The target was a STAS-like domain-containing protein from Paenibacillus. Its site was a surface assembled from several helical segments and the loops beside them.

Target sequence: MEIKIQNIVGDNCITREDGQKVYELIFPLLQRKDVVTLDFNNIGVFTSPFLNSAIGPLFKDFSREELREQLLFVNINSVGKSLMKIVIENSSRYYSDEKFRKVHDDILSENEDDGEEN

The starting design was a 63-residue minibinder with the sequence: GPEIVKIKFEVEDGDSFYMIEVKLKNGDFVDMAIPSDEKTYSDENKEEALKIAEKIVKLLEKQ

Folding the sequences together gives this model.
Amino acid sequence: MEIKIQNIVGDNCITREDGQKVYELIFPLLQRKDVVTLDFNNIGVFTSPFLNSAIGPLFKDFSREELREQLLFVNINSVGKSLMKIVIENSSRYYSDEKFRKVHDDILSENEDDGEEN
Amino acid sequence: GPEIVKIKFEVEDGDSFYMIEVKLKNGDFVDMAIPSDEKTYSDENKEEALKIAEKIVKLLEKQ
């Protein structure tokens, strides 16, 4: 399924609210195992609030591999790619560290609860 | 003007842009990638990017 970002947010990807609109459109599609293509043609400015709201929370519910296979980006210029890469790395690390820490805590908490994760 | 934390001119794959980090009034840090029509850094295109960043900050802080 192809989603043209310009039709949702206009010429620039700026606000958390616009990011949330994108997230709410794509989450149920990804949950159904659909392949979703985001078309960033004609987008100029990108911001971290937009990308953190649109893409970041997906890493809570989907693995990096699932998103790499199901969530595709087309027509994104180097401007957007640079910021998207940072947001994806930060979000993937944040939710992976949380999931990794939670799994470790669950295993360790059946024996001990004082452990700190790394 | 906005509180500029970091600004860097970048060129990648023939695209040129400013990566700008600002601190909002509420203390949040925001990164912005603002395209530049020029392929090289200049004081003039830096000032253009900073004006665009200021408009973006006003928009983010308005609501």
């Amino acid at each position: 399924m192809e989603i043209k970002i310009q039709n949702i947010v206009g010429d620039n990807c700026i606000t958390r609210e616009d990011g949330q609109k994108v997230y709410e459109l794509i989450f149920p599609l990804l949950q159904r195992k659909d392949v979703v293509t985001l078309d960033f043609n004609n987008i100029g400015v990108f911001t971290s609030p937009f990308l953190n709201s649109a893409i970041g929370p997906l890493f809570k519910d989907f693995s990096r591999e699932e998103l790499r296979e199901q969530l595709l980006f087309v027509n994104i210029n180097s401007v957007g790619k640079s910021l998207m890469k940072i947001v994806i790395e930060n979000s993937s690390r944040y939710y992976s560290d949380e999931k990794f820490r939670k799994v470790h805590d669950d295993i360790l908490s059946e024996n001990e609860d004082d452990g700190e994760e790394n | 003007g906005p509180e500029i934390v970091k600004i860097k001119f970048e060129v990648e794959d023939g695209d040129s842009f400013y990566m700008i980090e600002v601190k909002l009034k509420n203390g949040d840090f925001v990164d912005m990638a603002i395209p530049s029509d020029e392929k090289t850094y200049s004081d003039e295109n830096k000032e253009e990017a900073l004006k665009i960043a200021e408009k973006i900050v006003k928009l983010l802080e308005k609501q």

The site comprised target residues Ile14 to Glu17, Gly44 to Pro49, and much of Asn77 to Ile86. The binder faced it with three strands and a helix. All structures and outcomes here were computational, predicted by a model rather than measured in an assay. Each variant introduced one or two replacements into the binder and was compared with its parent, the best design so far. Replacements were carried forward only when the variant was favored.

The first variant changed Val30 to Ile and Pro35 to Tyr, both in the third strand. Val30 had rested against target Pro49, and Pro35 against target Gly44, Val45 and Val79. The calculation strongly disfavored the pair. Ile30 still met Pro49, while Tyr35 kept Val79 and formed a backbone hydrogen bond with Gly44 but lost the close fit against Gly44 and Val45. A bulky aromatic ring may have suited this loop less well than compact proline, although the two replacements were not separated.

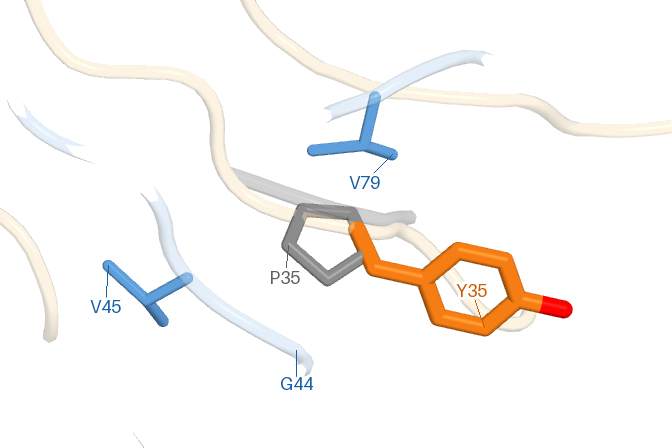
Pro35 to Tyr beside target Gly44, Val45 and Val79, with the old side chain in gray, the new one in orange and target residues in blue. Only one of the repeated predictions is pictured each time, with dashes for its possible hydrogen bonds; a bond that most other predictions lack is treated as absent in the text.

Phe29, a third-strand residue that only grazed target Ser48, was changed to Leu. Predicted binding was essentially unchanged. Leucine was just as marginal a neighbor of Ser48, suggesting that the ring had added little to the interface.

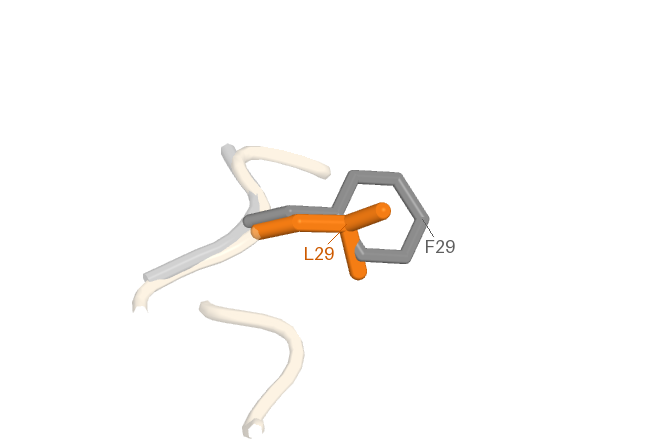
Phe29 to Leu, with no target residue near enough to be drawn.

Further along that strand, Ala33 was changed to Gly. The alanine had shared a backbone hydrogen bond with target Phe46 and touched target Val79 and Leu83. This replacement was predicted to boost binding and was kept. Gly33 preserved the hydrogen bond but gave up both nonpolar contacts; binder Met32 came against target Thr47, and binder Leu59 left target Thr15. Removing the methyl group may have let the strand settle more comfortably, but the contacts alone did not explain the gain.

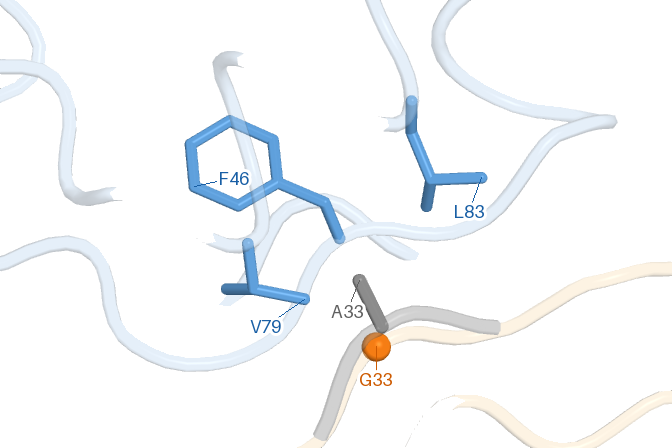
Ala33 to Gly, shown with target Phe46, Val79 and Leu83.

Asp31, whose backbone was hydrogen-bonded to target Ser48, was next lengthened to Glu. The calculation was indifferent to the change. Glu31 retained the bonding and reached target Leu83, though a charged side chain probably gained little from meeting a nonpolar one.

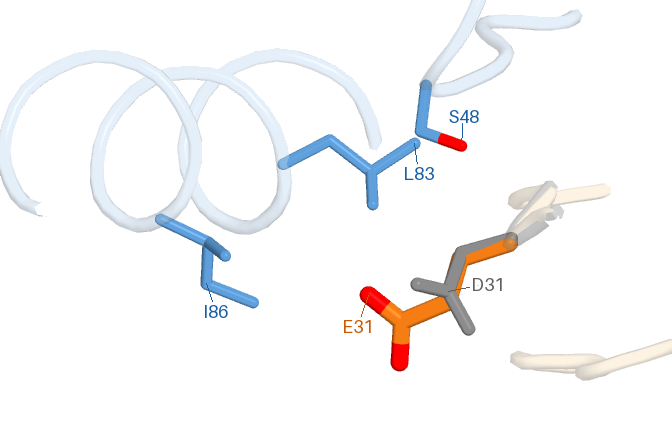
Asp31 to Glu, shown with target Ser48, Leu83 and Ile86.

Asp31 to Leu was then combined with Asp15 to Glu. Asp31 had engaged only target Ser48, while Asp15, in the second strand, had touched and hydrogen-bonded to target Ser78. The variant was favored by the calculation and became the best design so far. Both positions kept their hydrogen bonds, with Glu15 adding contact with target Asn77 and Leu31 reaching target Leu83 and Ile86. Leucine plausibly matched that hydrophobic patch better than either acidic residue had, although Glu15 may have shared in the gain. Binder Met32 meanwhile drew back from target Thr47.

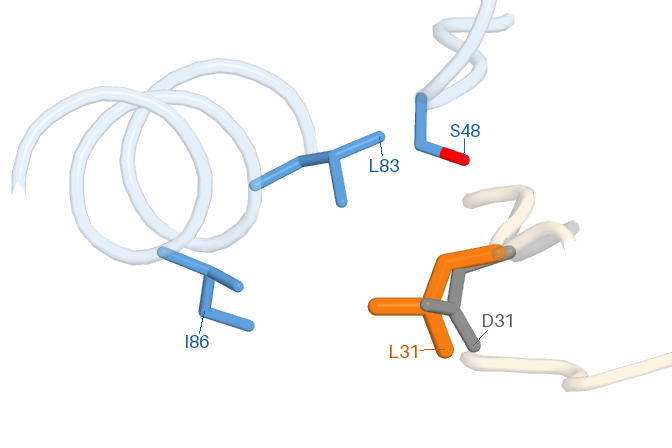
Asp31 to Leu, alongside target Ser48, Leu83 and Ile86.

In the first strand, Lys6, which had no persistent contact with the target, was changed to Arg. The computed outcome was neutral. Arginine preserved the positive charge and likewise stayed out of the interface.

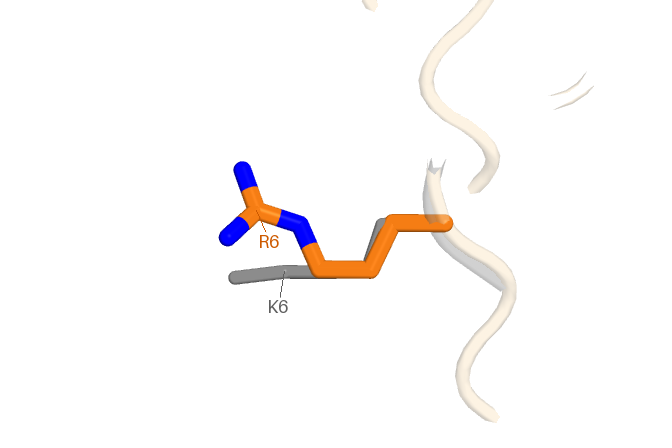
Lys6 to Arg, with the old binder superimposed on the new pose and no target residue close enough to show.

Another variant paired Val30 to Leu with Leu60 to Asn. Val30 had touched target Pro49, and Leu60, in the binder helix, had covered target Ile14 and Pro49. Together the replacements were predicted to diminish binding. Both new residues still met Pro49, but Asn60 exchanged its nonpolar contact with Ile14 for hydrogen bonds to the backbone of target Ile14 and Arg16. Binder Met32 and Ile34 also gained contacts with target Thr47 and Val45, respectively. The new bonds may not have repaid the cost of taking an amide out of water, though an effect of Leu30 could not be excluded.

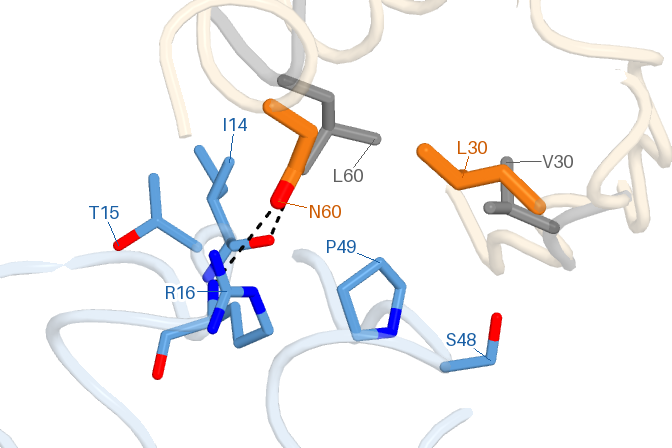
Leu60 to Asn and Val30 to Leu, with target Ile14, Thr15, Arg16, Ser48 and Pro49.

Glu12, in the first strand, was changed to His. At this stage its only contact was a hydrogen bond from its backbone to target Ser78. The variant was neither favored nor disfavored. His12 made the same bond, as expected for an interaction that did not involve the side chain.

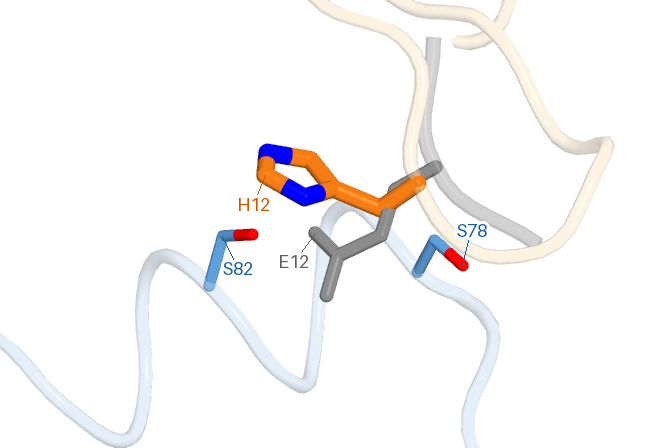
Glu12 to His, near target Ser78 and Ser82.

Phe17 to Tyr was tested together with Pro35 to Tyr. From the second strand, Phe17 had lain across target Ser78, Val79 and Ser82, while Pro35 had met target Gly44, Val45 and Val79. The calculation disfavored this combination. Tyr17 lost Ser82, and Tyr35 lost both valines, although it touched Gly44 and target Asn77 and formed a backbone hydrogen bond with Gly44. Either loss could have mattered, but the result reinforced the suspicion that tyrosine fitted poorly at position 35.

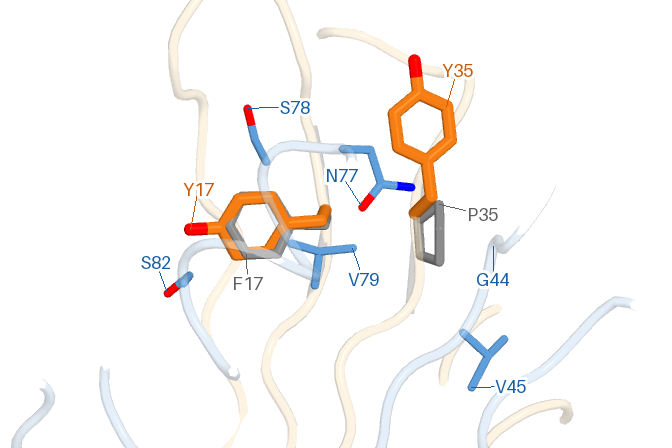
Pro35 to Tyr and Phe17 to Tyr, with target Gly44, Val45, Asn77, Ser78, Val79 and Ser82.

Pro35 to Ala was combined with Glu12 to Asp, altering the residue against target Gly44, Val45 and Val79 and the one bonded through its backbone to target Ser78. Binding was predicted to diminish sharply. Asp12 kept its bond, whereas Ala35 gained a backbone hydrogen bond with Gly44 but lost all of the proline's packing. Elsewhere, binder Ile56 reached target Val45 and binder Glu15 left target Asn77. Loss of the proline ring was the likelier cause, perhaps because it both filled space and restrained the backbone, although it was not tested alone.

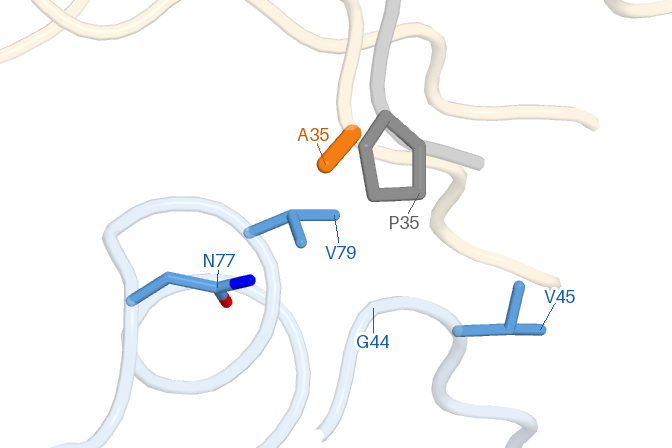
Pro35 to Ala, beside target Gly44, Val45, Asn77 and Val79.

The next variant changed Met19 to Phe in the second strand and Leu59 to Asp in the helix. Met19 had touched target Leu83, and Leu59 target Ile14. It was disfavored by the calculation. Phe19 spread across target Val79, Ser82 and Leu83, but Asp59 made no lasting contact, and binder Leu31 lost target Ile86. A carboxylate was probably a poor partner for Ile14, and the larger ring may also have disturbed Leu31.

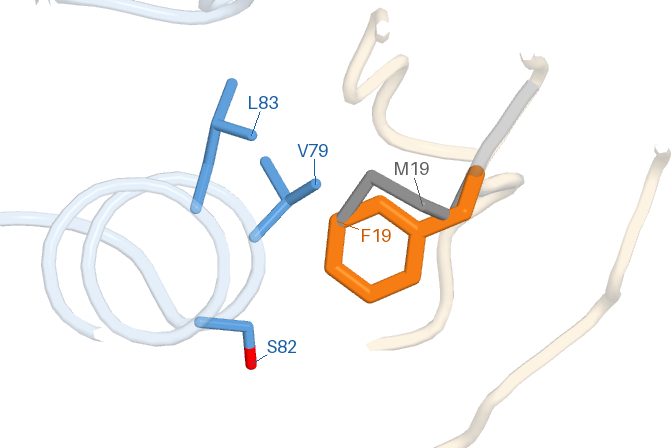
Met19 to Phe, shown with target Val79, Ser82 and Leu83.

Met32 to Ile was introduced with Ile56 to Val. Met32, in the third strand, had only brushed target Phe46 and Thr47, while Ile56, in the helix, had leaned on target Ile14. The pair was predicted to boost binding, and both replacements were carried forward. Ile32 lightly touched target Val45 and Phe46, and Val56 retained Ile14; binder Glu15 and Pro35 lost target Asn77 and Val79, respectively. These contacts offered no clear explanation, though a better fit between the binder's own strand and helix was possible.

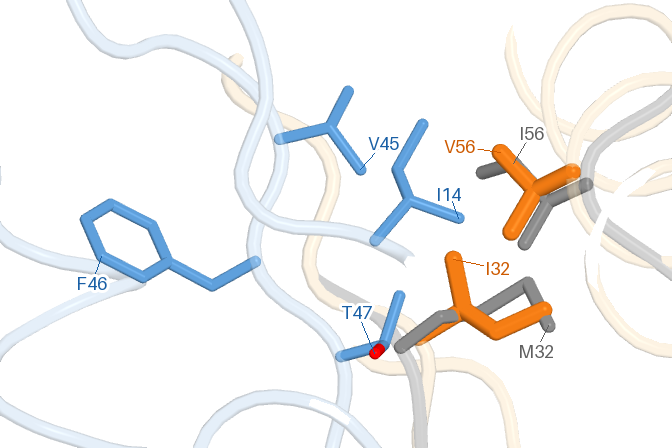
Ile56 to Val and Met32 to Ile, with target Ile14, Val45, Phe46 and Thr47.

Val30, which rested on target Pro49, was shortened to Ala, while Asp37, a loop residue without a stable target partner, became Lys. Predicted binding stayed about level. Ala30 still reached Pro49 and Lys37 remained unengaged, so a methyl group appeared sufficient at position 30.

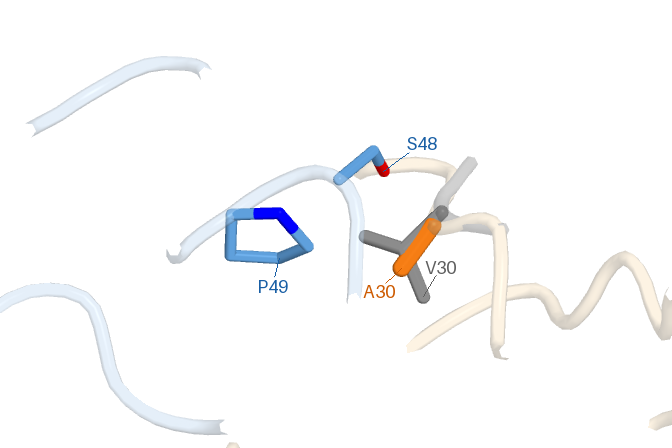
Val30 to Ala, beside target Ser48 and Pro49.

Leu60, lying against target Ile14 and Pro49, was then changed to His on its own. The calculation disfavored the replacement. His60 touched both residues and added a hydrogen bond to the Ile14 backbone, but binder Leu59 lost its hold on Ile14. As with asparagine, a more polar side chain seemed to serve this hydrophobic patch less well than leucine, even when it found a bonding partner.

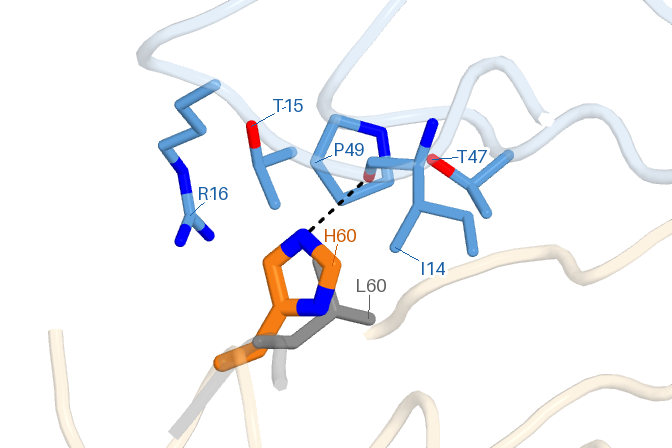
Leu60 to His, among target Ile14, Thr15, Arg16, Thr47 and Pro49.

The neighboring Leu59, also in contact with target Ile14, was changed to Ile. No appreciable difference was predicted. Ile59 maintained the contact, suggesting that either branching pattern could supply the nonpolar surface.

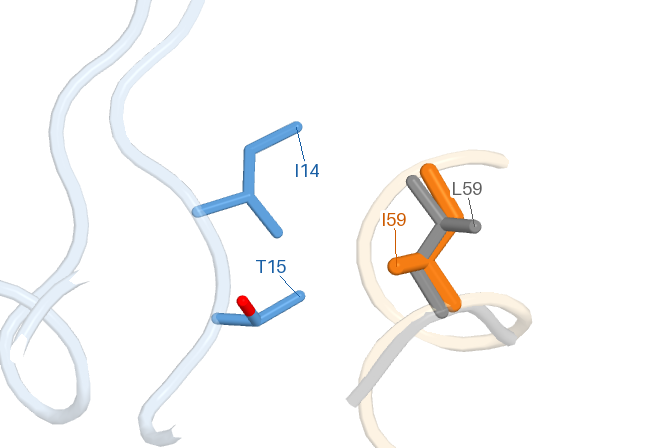
Leu59 to Ile, near target Ile14 and Thr15.

Val5, a first-strand residue outside the interface, was changed to Leu. The calculation placed this variant about level with the best design so far. Leu5 found no target partner either, and a new contact between binder Ile32 and target Thr47 brought no evident benefit.

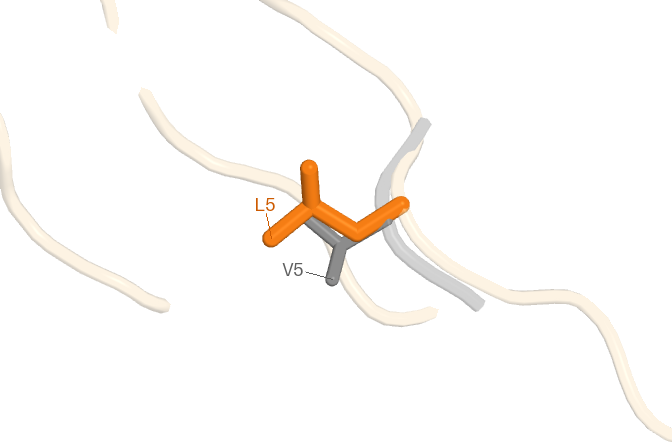
Val5 to Leu, with no target residue within drawing range.

Tyr18 to Val, in the second strand, was paired with Ile32 to Val. Both old residues had made only glancing contacts, Tyr18 with target Val79 and Ile32 with target Val45 and Phe46. The replacements were predicted to diminish binding. Val18 no longer reached the target, while Val32 kept its faint contacts. Binder Glu12 traded its backbone hydrogen bond to target Ser78 for a salt bridge with target Lys85. The smaller side chains may have loosened the binder's internal packing and shifted its sheet.

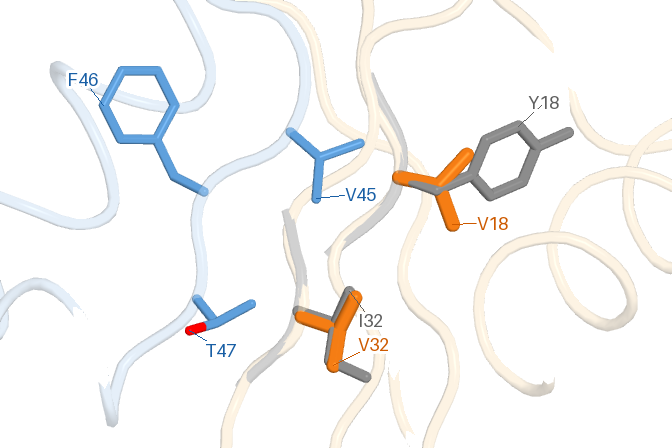
Ile32 to Val and Tyr18 to Val, with target Val45, Phe46 and Thr47.

Glu10 to Pro was combined with Phe17 to Lys. Glu10, in the first strand, had skimmed target Ser82, whereas Phe17 had covered target Ser78, Val79 and Ser82. This variant was heavily disfavored by the calculation. Pro10 had no lasting contact, and Lys17 lay against Ser78 and Val79 while hydrogen-bonding to both serines. Binder Glu12 lost its bond to Ser78, and binder Leu31 lost target Ile86. Proline, which lacks a backbone amide hydrogen, may have distorted the strand, and flexible, charged lysine may have been a poor substitute for the flat ring.

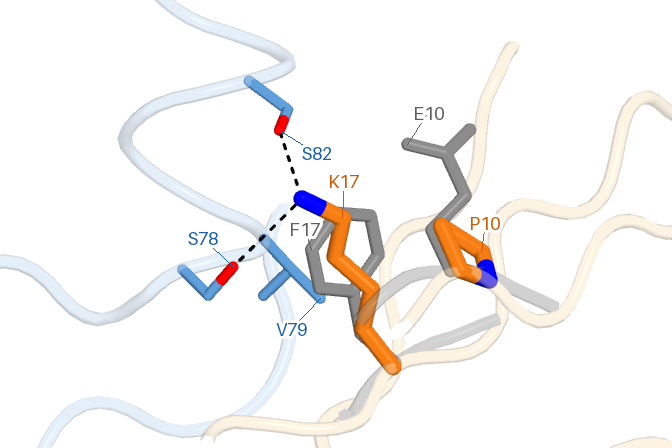
Phe17 to Lys and Glu10 to Pro, with target Ser78, Val79 and Ser82.

Lys8 to Glu was tested with Ile52 to Thr. Lys8, in the first strand, had no regular target partner, and Ile52, in the helix, only just reached target Val45. Computed binding hardly moved. Glu8 stayed clear of the target and Thr52 remained at the fringe of Val45, which probably explained why changes in charge and polarity were tolerated.

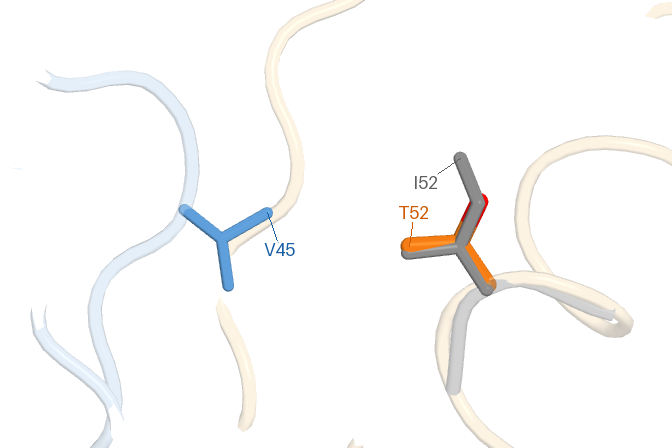
Ile52 to Thr, beside target Val45.

The best design overall therefore carried Asp15 to Glu, Asp31 to Leu, Met32 to Ile, Ala33 to Gly and Ile56 to Val. The calculation strongly favored it over the starting design, and its interface was predicted with confidence.

Its sequence was: GPEIVKIKFEVEDGESFYMIEVKLKNGDFVLIGIPSDEKTYSDENKEEALKIAEKVVKLLEKQ

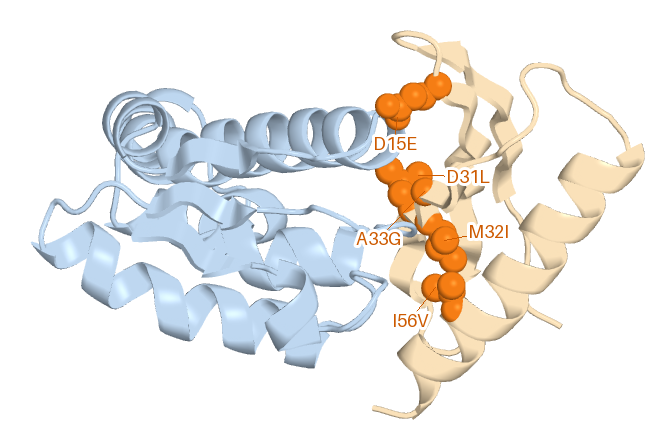
The whole final complex, with the target in pale blue, the binder in pale orange and the side chains that differ from the start as orange spheres.

Taken together, the predictions favored a binder strand that paired with the target backbone, through binder position 31 to target Ser48 and position 33 to target Phe46. Glycine was preferred to alanine at 33, the only gain traced to a single replacement. Nonpolar binder side chains surrounded this pairing: Leu31 and Met19 met target Leu83, Leu31 also reached target Ile86, and Phe17 covered target Ser78, Val79 and Ser82. Binder Pro35 fitted against target Gly44 and Val45, while binder Val30, Val56, Leu59 and Leu60 enclosed the patch formed by target Ile14 and Pro49. At the polar edge, binder Glu15 and the backbone of position 12 hydrogen-bonded to target Ser78.

The predictions argued against polar residues at binder position 60 and, on the weaker evidence of paired replacements, against losing Pro35 or Phe17, placing a charge at 59, putting proline in the first strand, or shrinking positions 18 and 32 together. Most other peripheral replacements made little difference. Variants that gained hydrogen bonds while surrendering nonpolar contacts were repeatedly disfavored, so the preferred binder combined an intact backbone pairing with closely fitted hydrophobic side chains on either side.